The target was a bacterial regulator of ribonuclease activity B domain-containing protein.

Target sequence: METNKASIDATYSQMQQDGWDTSSPLQWGFFFIAKAEEDLMGIYSELVDHDYVVQNVHQDDEGDWTLFVSKTEVLAADKLARRCSAFNELAEAYGAFFDGWDVERLQADEAEQVH

Starting nanobody, numbered sequentially along its chain: EVQLVESGGGLVQPGGSLRLSCAASGRTSSIRIMAWYRQAPGKGRELVAGIRSSGRTKYADSVKGRFTISRDNAKNTLYLQMNSLRPEDTAVYYCVASERYGNSNYGFEISTNDYWGQGTLVTVSS

Here is the predicted structure of the unmutated complex.
Amino acid sequence: METNKASIDATYSQMQQDGWDTSSPLQWGFFFIAKAEEDLMGIYSELVDHDYVVQNVHQDDEGDWTLFVSKTEVLAADKLARRCSAFNELAEAYGAFFDGWDVERLQADEAEQVH
Amino acid sequence: EVQLVESGGGLVQPGGSLRLSCAASGRTSSIRIMAWYRQAPGKGRELVAGIRSSGRTKYADSVKGRFTISRDNAKNTLYLQMNSLRPEDTAVYYCVASERYGNSNYGFEISTNDYWGQGTLVTVSS
Repeated sequence: METNKASIDATYSQMQQDGWDTSSPLQWGFFFIAKAEEDLMGIYSELVDHDYVVQNVHQDDEGDWTLFVSKTEVLAADKLARRCSAFNELAEAYGAFFDGWDVERLQADEAEQVH
Repeated sequence: EVQLVESGGGLVQPGGSLRLSCAASGRTSSIRIMAWYRQAPGKGRELVAGIRSSGRTKYADSVKGRFTISRDNAKNTLYLQMNSLRPEDTAVYYCVASERYGNSNYGFEISTNDYWGQGTLVTVSS
């Protein structure tokens, strides 16, 4: 994935215009692609110590393996940009490809409750 | 919040074509991703095709070259053009919408916050 800080900043601005609280925890997803499952398991092994949750691992009809990991966290735009650069390097170290990221708001029953 | 209504399903012979439509209503400005999922009898739901608000698309390998996803932003309507239909395409087809932001090709996977339509049945019978 090509890392582009300006694109990330524009996305954060749009999230804020749509009423998202970008200073609160959100569910961040990251996607890795490899030709072999073992390469993704290597990436997973490194991420497990940083509180990532494996949401899905599967193989498509063309033989490509995908890894979807997620983490609920507060993630500022500068930190997301550094994260994407680090994940490009991590993927490259295993002969894999960092596909990109997504983010969603937590469901009401998953959000931090105010008491 | 967001309501999704599918239409265009029906019975068609192998090799035939159908066009599915999904009308979105409600808070449609918050939708960032729309997709078609399908569920064959006795199987789980699977992604067929997805489109982001940027226009970027993804297709399941089993439908590449035969199916085309498109979106009419002015009408808030999602389409699936299905050509060269096969008996294996028989399923209930669901329209799905998501408020997720992002840039991943694989970010079309089911999320806990996705909105789902009621489904439209497609039967491809020899």

Every structure and outcome here was predicted by computation, and no affinity was measured.

The first mutant changed asparagine 105 to leucine in the binder's CDR3 loop, where the asparagine's backbone had hydrogen-bonded to target Asp99. In a word, the prediction was: better. Leucine kept that bond, and binder Thr112 gained one to target Gln107. The contacts did not explain why leucine was preferred, but this mutant became the current lead.

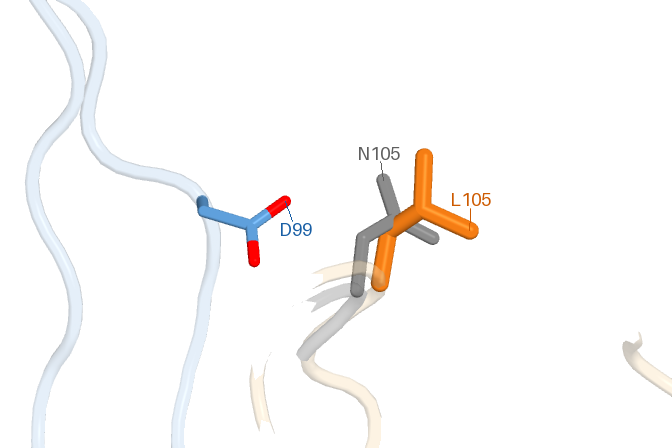
Asparagine 105 to leucine beside target Asp99, with the old side chain in gray, the new one in orange and the target in blue. These views use one predicted model apiece and draw its polar contacts as dashes; the description keeps to bonds found in a majority of the models.

Next came three CDR3 mutations together: asparagine 103 to leucine, glycine 107 to glutamate and asparagine 113 to histidine. Asn103 had packed against target Trp101 and hydrogen-bonded with it, Gly107 had grazed target Phe31, Asp99 and Asp102, and Asn113 had rested on target Gln107. Put simply, this binder was predicted to stick far less tightly than the current lead. It could not be placed reliably on the target, and no single mutation could be blamed.

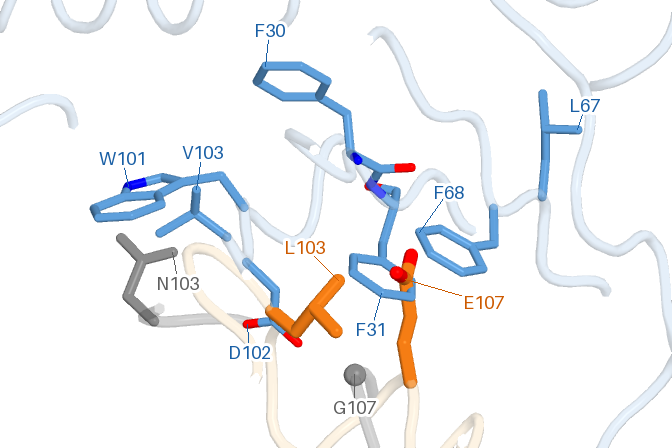
Asparagine 103 to leucine and glycine 107 to glutamate, laid onto the earlier pose near target Phe31, Phe68, Trp101 and Asp102.

Glycine 107 to glutamate was then tried alone, replacing the residue that had brushed target Phe31, Asp99 and Asp102. The computed verdict was that it greatly weakened binding. Glutamate made only a faint contact with target Phe31. An acidic side chain probably fitted poorly beside the target's aspartates, and the loop may have needed glycine's flexibility. This mutation alone could have accounted for the preceding loss.

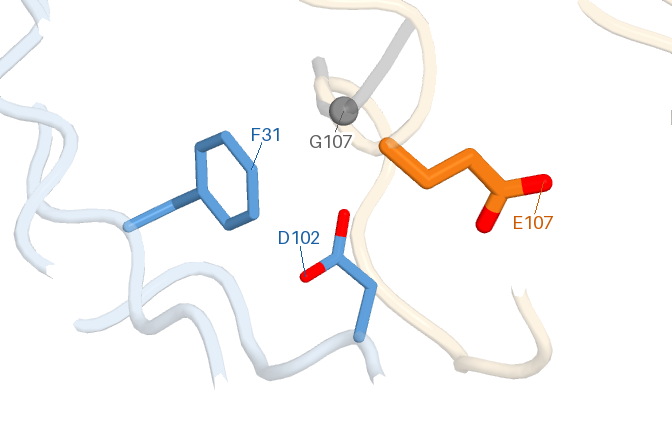
Glycine 107 to glutamate, with target Phe31 and Asp102.

Serine 111 to tyrosine replaced a small CDR3 residue that had hydrogen-bonded to target Glu104. With the binder modified this way, its predicted affinity fell. The tyrosine lay against target Gln55, Phe68 and Glu104, but the hydrogen bond was gone, the binder shifted, and its Arg100 no longer packed against target Val103 and Glu104. Making room for the ring apparently cost more than its packing returned.

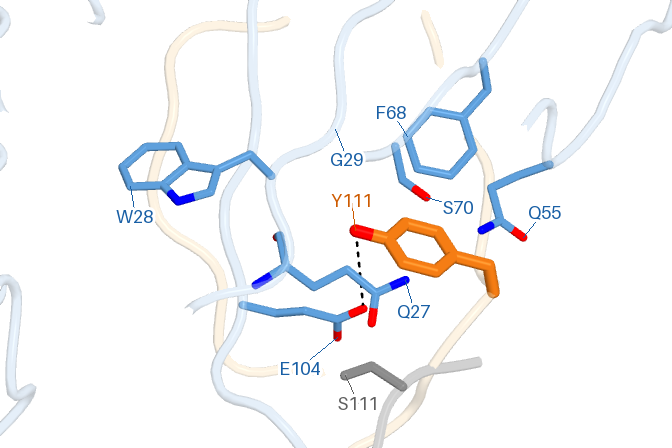
Serine 111 to tyrosine near target Gln55, Phe68 and Glu104, with the old binder laid onto the new pose.

Glutamate 109 to lysine reversed the charge of a CDR3 residue that had leaned on target Phe31 and Phe68. Upon this mutation, the complex was expected to form less readily. Lysine stayed against target Phe68 and made a salt bridge with target Glu104, but left Phe31. Exposed salt bridges often add little, since water already stabilizes both charges, and this one may not have repaid the lost packing.

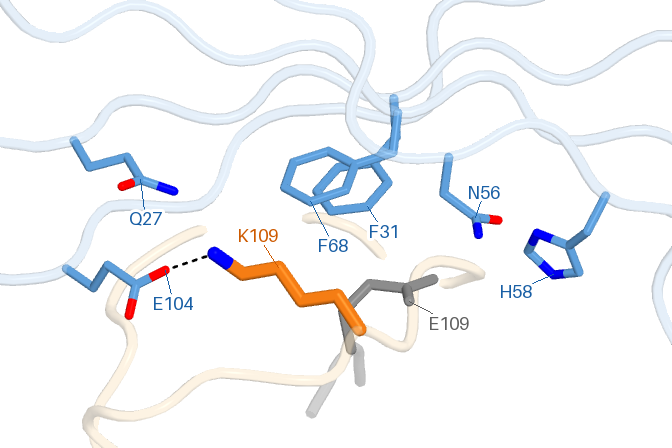
Glutamate 109 to lysine among target Phe31, His58, Phe68 and Glu104.

Asparagine 103 to serine shortened the binder residue that had both packed and hydrogen-bonded against target Trp101. The modelled binding outlook was negative. Serine made the same kinds of contact, so the local picture offered little explanation. Elsewhere, binder Arg32 lost its salt bridge to target Asp18 and binder Asp114 approached the like-charged target Glu104, either of which may have contributed.

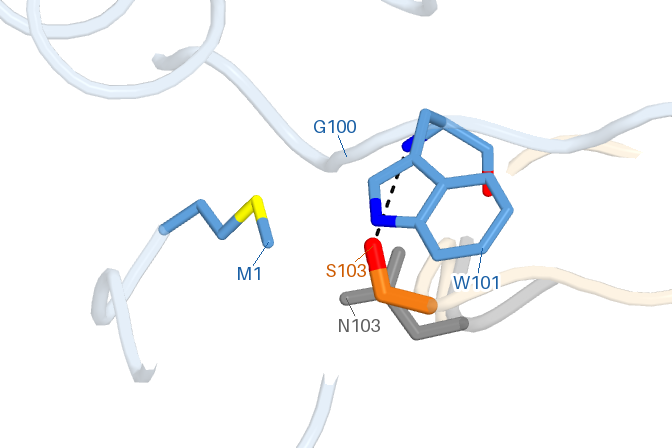
Asparagine 103 to serine, with target Met1, Gly100 and Trp101.

Tyrosine 106 to serine removed a CDR3 ring that had lain against target Ile33 and Asp99, at a position whose backbone also bonded to that aspartate. Summed up in a word, the predicted result was better. Serine kept the backbone bond, added a side-chain hydrogen bond to target Asp99 and settled against target Phe31, while binder Ser104 switched its hydrogen bond from target Asp99 to Asp102. A small hydroxyl probably suited this acidic strand better than a bulky ring. This mutant, which also carried Leu105, became the current lead.

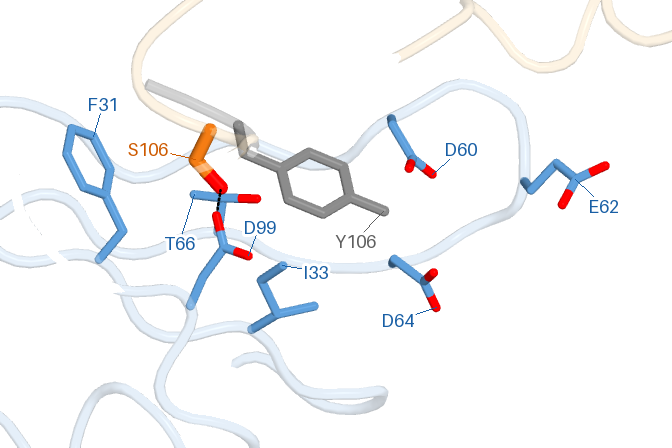
Tyrosine 106 to serine near target Phe31, Ile33 and Asp99.

The next mutant combined arginine 100 to lysine, asparagine 103 to serine and glutamate 109 to arginine, all in CDR3. Arg100 had formed a salt bridge with target Asp102 and touched target Glu104, Asn103 had engaged target Met1 and Trp101, and Glu109 had hydrogen-bonded to target His58. In plain terms, the binder was predicted to hold on less tightly. Lys100 paired with target Glu104 instead, Ser103 stayed on target Trp101, and Arg109 bridged to target Asp102 and Glu104, while binder Arg52 lost its bridge to Asp102. The positive residues may have competed for the same acids, although the mutations' effects could not be separated.

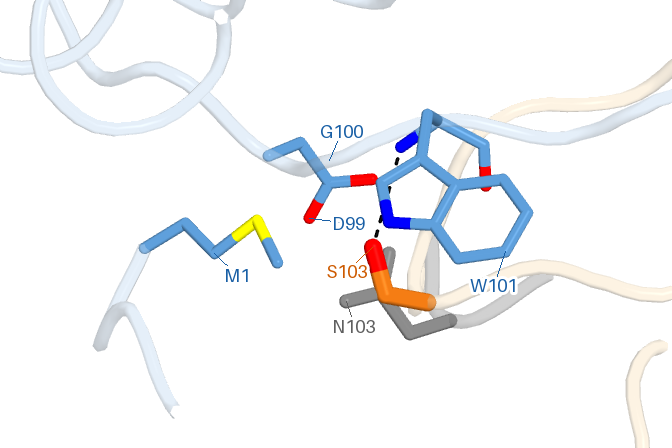
Asparagine 103 to serine in the triple mutant, with target Met1, Asp99, Gly100 and Trp101.

Leucine 105 to aspartate put a charge on a binder residue whose backbone had bonded to target Asp99. The calculation suggested that it weakened binding. The hydrogen bond disappeared, leaving only a glancing contact with target Asp99. Repulsion between the carboxylates was a plausible cause.

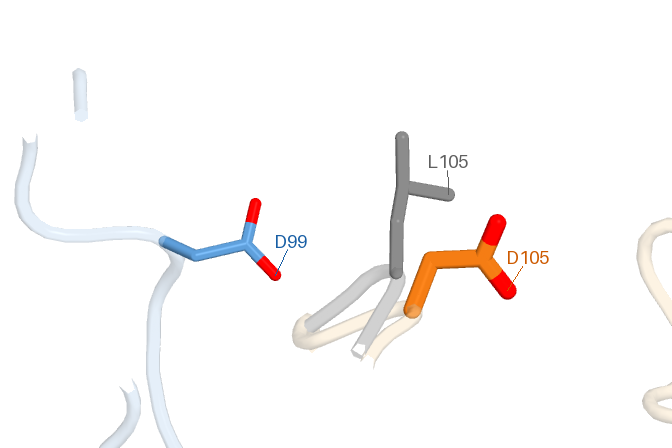
Leucine 105 to aspartate beside target Asp99.

Isoleucine 33 to leucine in CDR1 was then combined with tyrosine 101 to phenylalanine and glutamate 109 to glycine in CDR3. Ile33 had only skimmed target Asp102, and Glu109 had bonded to target His58. Tyr101 had nestled among target Thr11, Gln14, Met15 and Trp20, hydrogen-bonding to Gln14 and Asp18 and pairing its backbone with target Val103. Through these mutations, the computed affinity rose.

Phe101 kept the packing and backbone pairing without the hydroxyl's bonds, Leu33 and Gly109 made no lasting target contact, and binder Ser111 gained a hydrogen bond to target Glu104. The hydroxyl seemed dispensable, and shedding a negative charge near an acidic target may have helped, but no mutation could be credited individually. All three passed into the current lead.

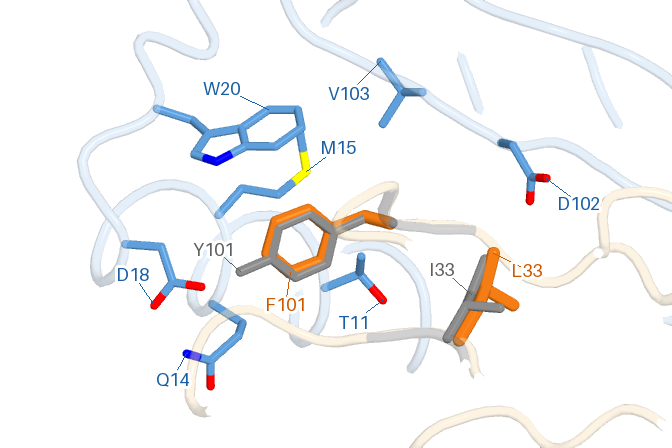
Tyrosine 101 to phenylalanine and isoleucine 33 to leucine, with target Thr11, Gln14, Met15, Asp18, Trp20, Asp102 and Val103.

Isoleucine 110 to valine trimmed a CDR3 side chain that had sat against target Phe31 and Phe68. After this mutation, the complex was predicted to form more readily. Valine touched the same rings, so the contacts gave no clear reason, though the smaller group may have fitted with less strain. Val110 joined the current lead.

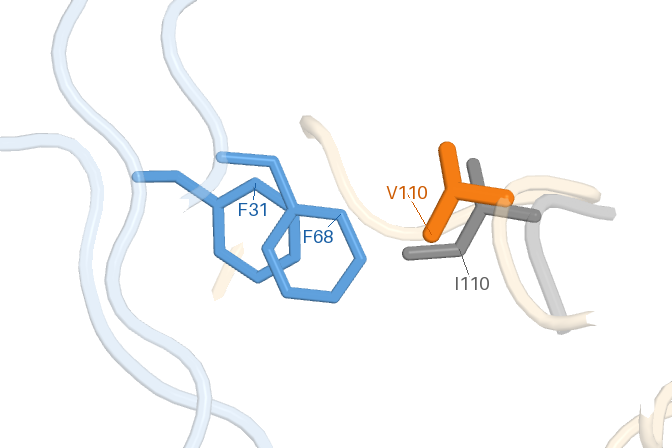
Isoleucine 110 to valine, with target Phe31 and Phe68.

Asparagine 103 to leucine was next tried by itself, at the binder position that had touched target Met1 and both packed and hydrogen-bonded against target Trp101. The predicted outlook for binding was strongly negative. Leucine packed against target Met1, Ser7 and Trp101 and preserved the backbone pairing, but the side-chain hydrogen bonds were lost. Since serine had also fallen short, this site probably favored asparagine's shape as well as its polarity.

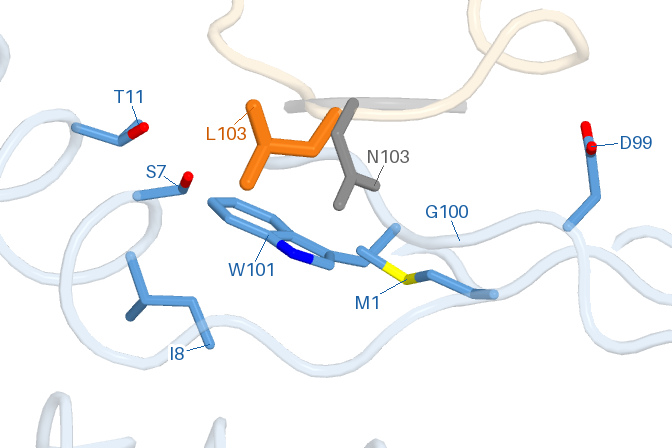
Asparagine 103 to leucine near target Met1, Ser7 and Trp101.

Arginine 100 to isoleucine then arrived with two reversions, leucine 105 to asparagine and serine 106 to tyrosine. Arg100 had stretched along target Asp102, Val103 and Glu104, forming a salt bridge with the aspartate. Leu105 and Ser106 had both bonded to target Asp99, and the serine had also touched target Phe31. The prediction, in brief, was much worse. The binder shifted, Ile100 kept some packing but no salt bridge, Asn105 retained the backbone bond, and Tyr106 returned to target Ile33 without serine's side-chain bond. The lost polar contacts may have mattered, but blame could not be apportioned.

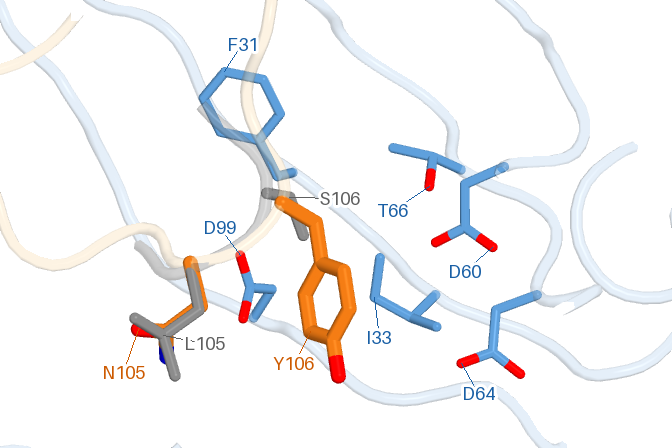
Serine 106 to tyrosine and leucine 105 to asparagine near target Phe31, Ile33 and Asp99.

Leucine 105 to asparagine followed on its own, where the binder's backbone had bonded to target Asp99. The computed estimate was that it weakened binding sharply. That bond survived, and again the contacts did not explain the difference. Leucine had now outperformed both asparagine and aspartate, perhaps by influencing the loop's shape. The preceding triple mutant therefore said little about binder Arg100, because this reversion alone produced a large loss.

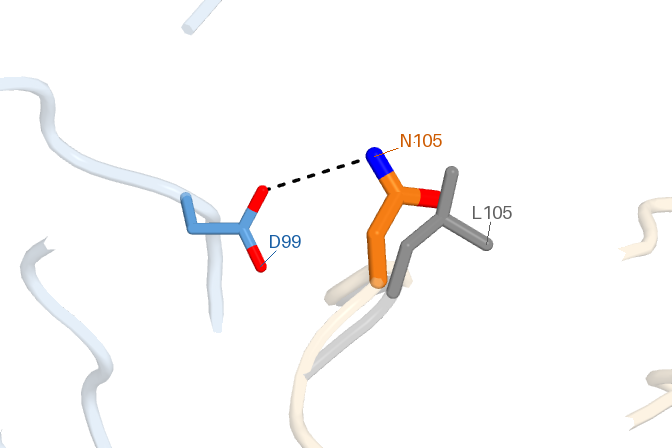
Leucine 105 to asparagine beside target Asp99.

Phenylalanine 101 to leucine exchanged the binder ring that had packed among target Thr11, Gln14, Met15, Asp18 and Trp20. With this modification, the modelled affinity dropped. Leucine kept the backbone pairing with target Val103 but no longer reached target Thr11 or Asp18. An aromatic ring probably covered this helical surface more completely.

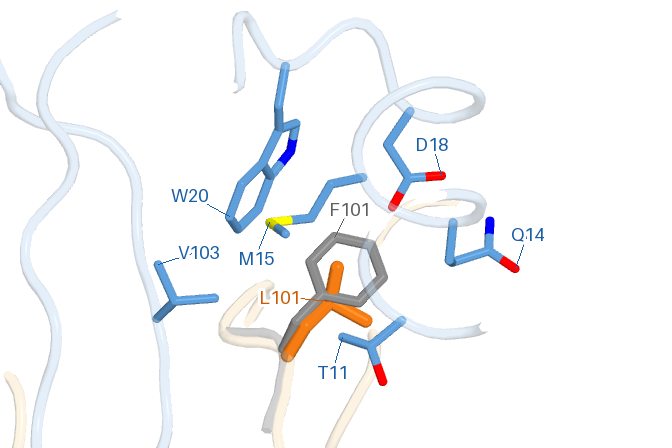
Phenylalanine 101 to leucine among target Thr11, Gln14, Met15, Asp18, Trp20 and Val103.

Glycine 102 to lysine added a long, positive side chain at a CDR3 position that had lightly touched target Trp101 and Asp102. Upon this mutation, the complex was expected to form far less readily. No dependable binding arrangement emerged, so there were no new contacts to interpret. Although the nearby aspartate offered an opposite charge, the loop probably needed glycine's small size or backbone freedom.

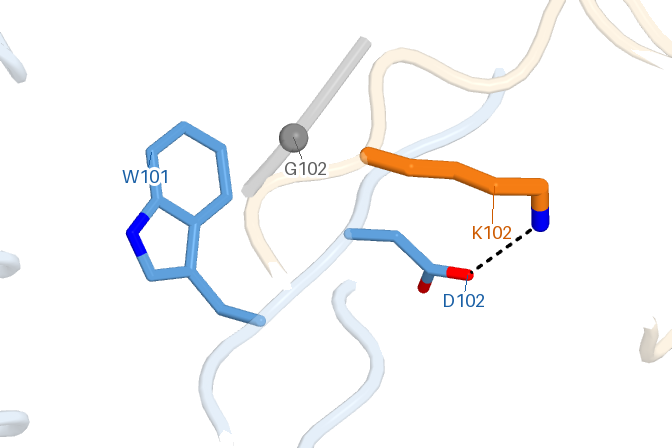
Glycine 102 to lysine, with target Trp101 and Asp102.

Glycine 107 to histidine placed a ring where the binder had just grazed target Phe31 and Asp102. The computed binding outlook was very poor. Histidine packed against target Phe31 and Phe68 and hydrogen-bonded to target Asp102, so added contacts were no guarantee of improvement. With glutamate also disfavored here, crowding or backbone strain seemed a likelier explanation than charge alone.

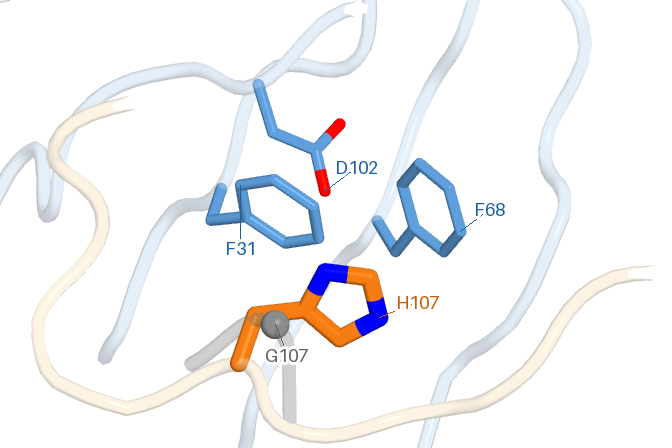
Glycine 107 to histidine near target Phe31, Phe68 and Asp102.

Asparagine 113 to tyrosine enlarged a CDR3 residue that had hydrogen-bonded to target Glu104 and Gln107. In short, the prediction was far worse. Tyrosine found no stable contact with the target, and binder Val110 came away from target Phe31 and Phe68. The mutation seemingly removed a polar anchor and disturbed the neighboring stretch of loop.

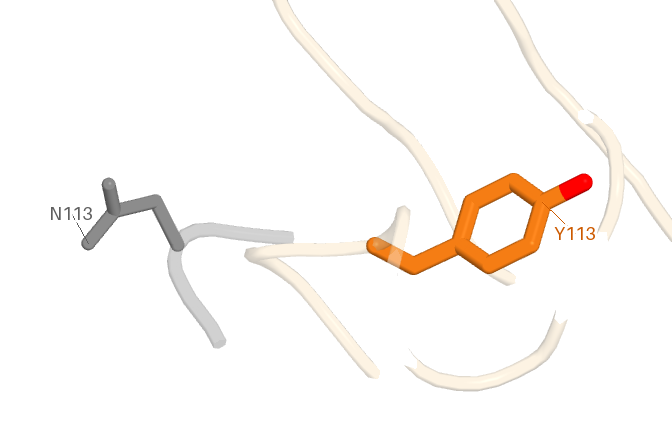
Asparagine 113 to tyrosine, with the old binder laid onto the new pose and no target residue near enough to be drawn.

The best design overall was the lead established by isoleucine 110 to valine. It also carried isoleucine 33 to leucine, tyrosine 101 to phenylalanine, asparagine 105 to leucine, tyrosine 106 to serine and glutamate 109 to glycine. It was predicted to bind far better than the starting nanobody, and its interface was modelled with confidence.

Final sequence: EVQLVESGGGLVQPGGSLRLSCAASGRTSSIRLMAWYRQAPGKGRELVAGIRSSGRTKYADSVKGRFTISRDNAKNTLYLQMNSLRPEDTAVYYCVASERFGNSLSGFGVSTNDYWGQGTLVTVSS

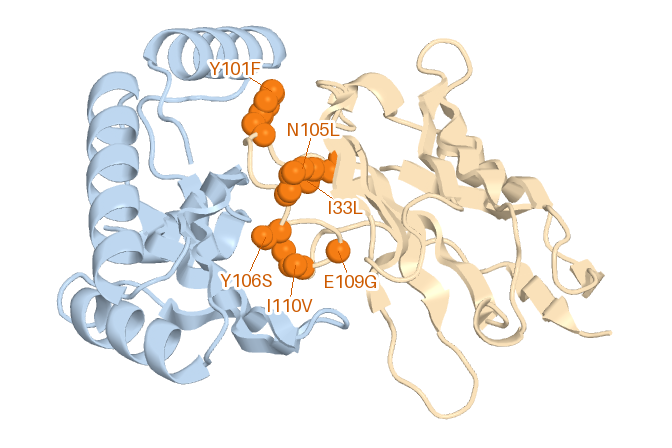
The whole final complex, with the target in pale blue, the binder in pale orange and the side chains that differ from the start as orange spheres.

Taken together, the predictions favored a CDR3 that ran along the target strand from Asp99 to Glu104, held by backbone hydrogen bonds from binder positions 101 and 103 to 106. Nonpolar packing came from an aromatic ring at binder position 101, against the target helix and Trp20, and from a compact valine at 110, against target Phe31 and Phe68. Leucine was consistently preferred at binder position 105, although its contacts never showed why.

Facing the target's acidic residues, the favored binder side chains were mostly small and polar: Ser106 for target Asp99, Ser111 for target Glu104, and Asn113 for target Glu104 and Gln107. Binder Asn103 was the best partner tried for target Trp101. Binder Arg52, Arg100 and Ser104 all engaged target Asp102, though none was tested alone.

The predictions disfavored replacing the binder's glycines at 102 and 107 with the larger residues tried, putting tyrosine at 106, 111 or 113, and putting asparagine or aspartate at 105. Adding positive charge at 102 or 109 did not help either, despite the target's acidity. New contacts appeared to be worth less than preserving the loop's close fit along the strand.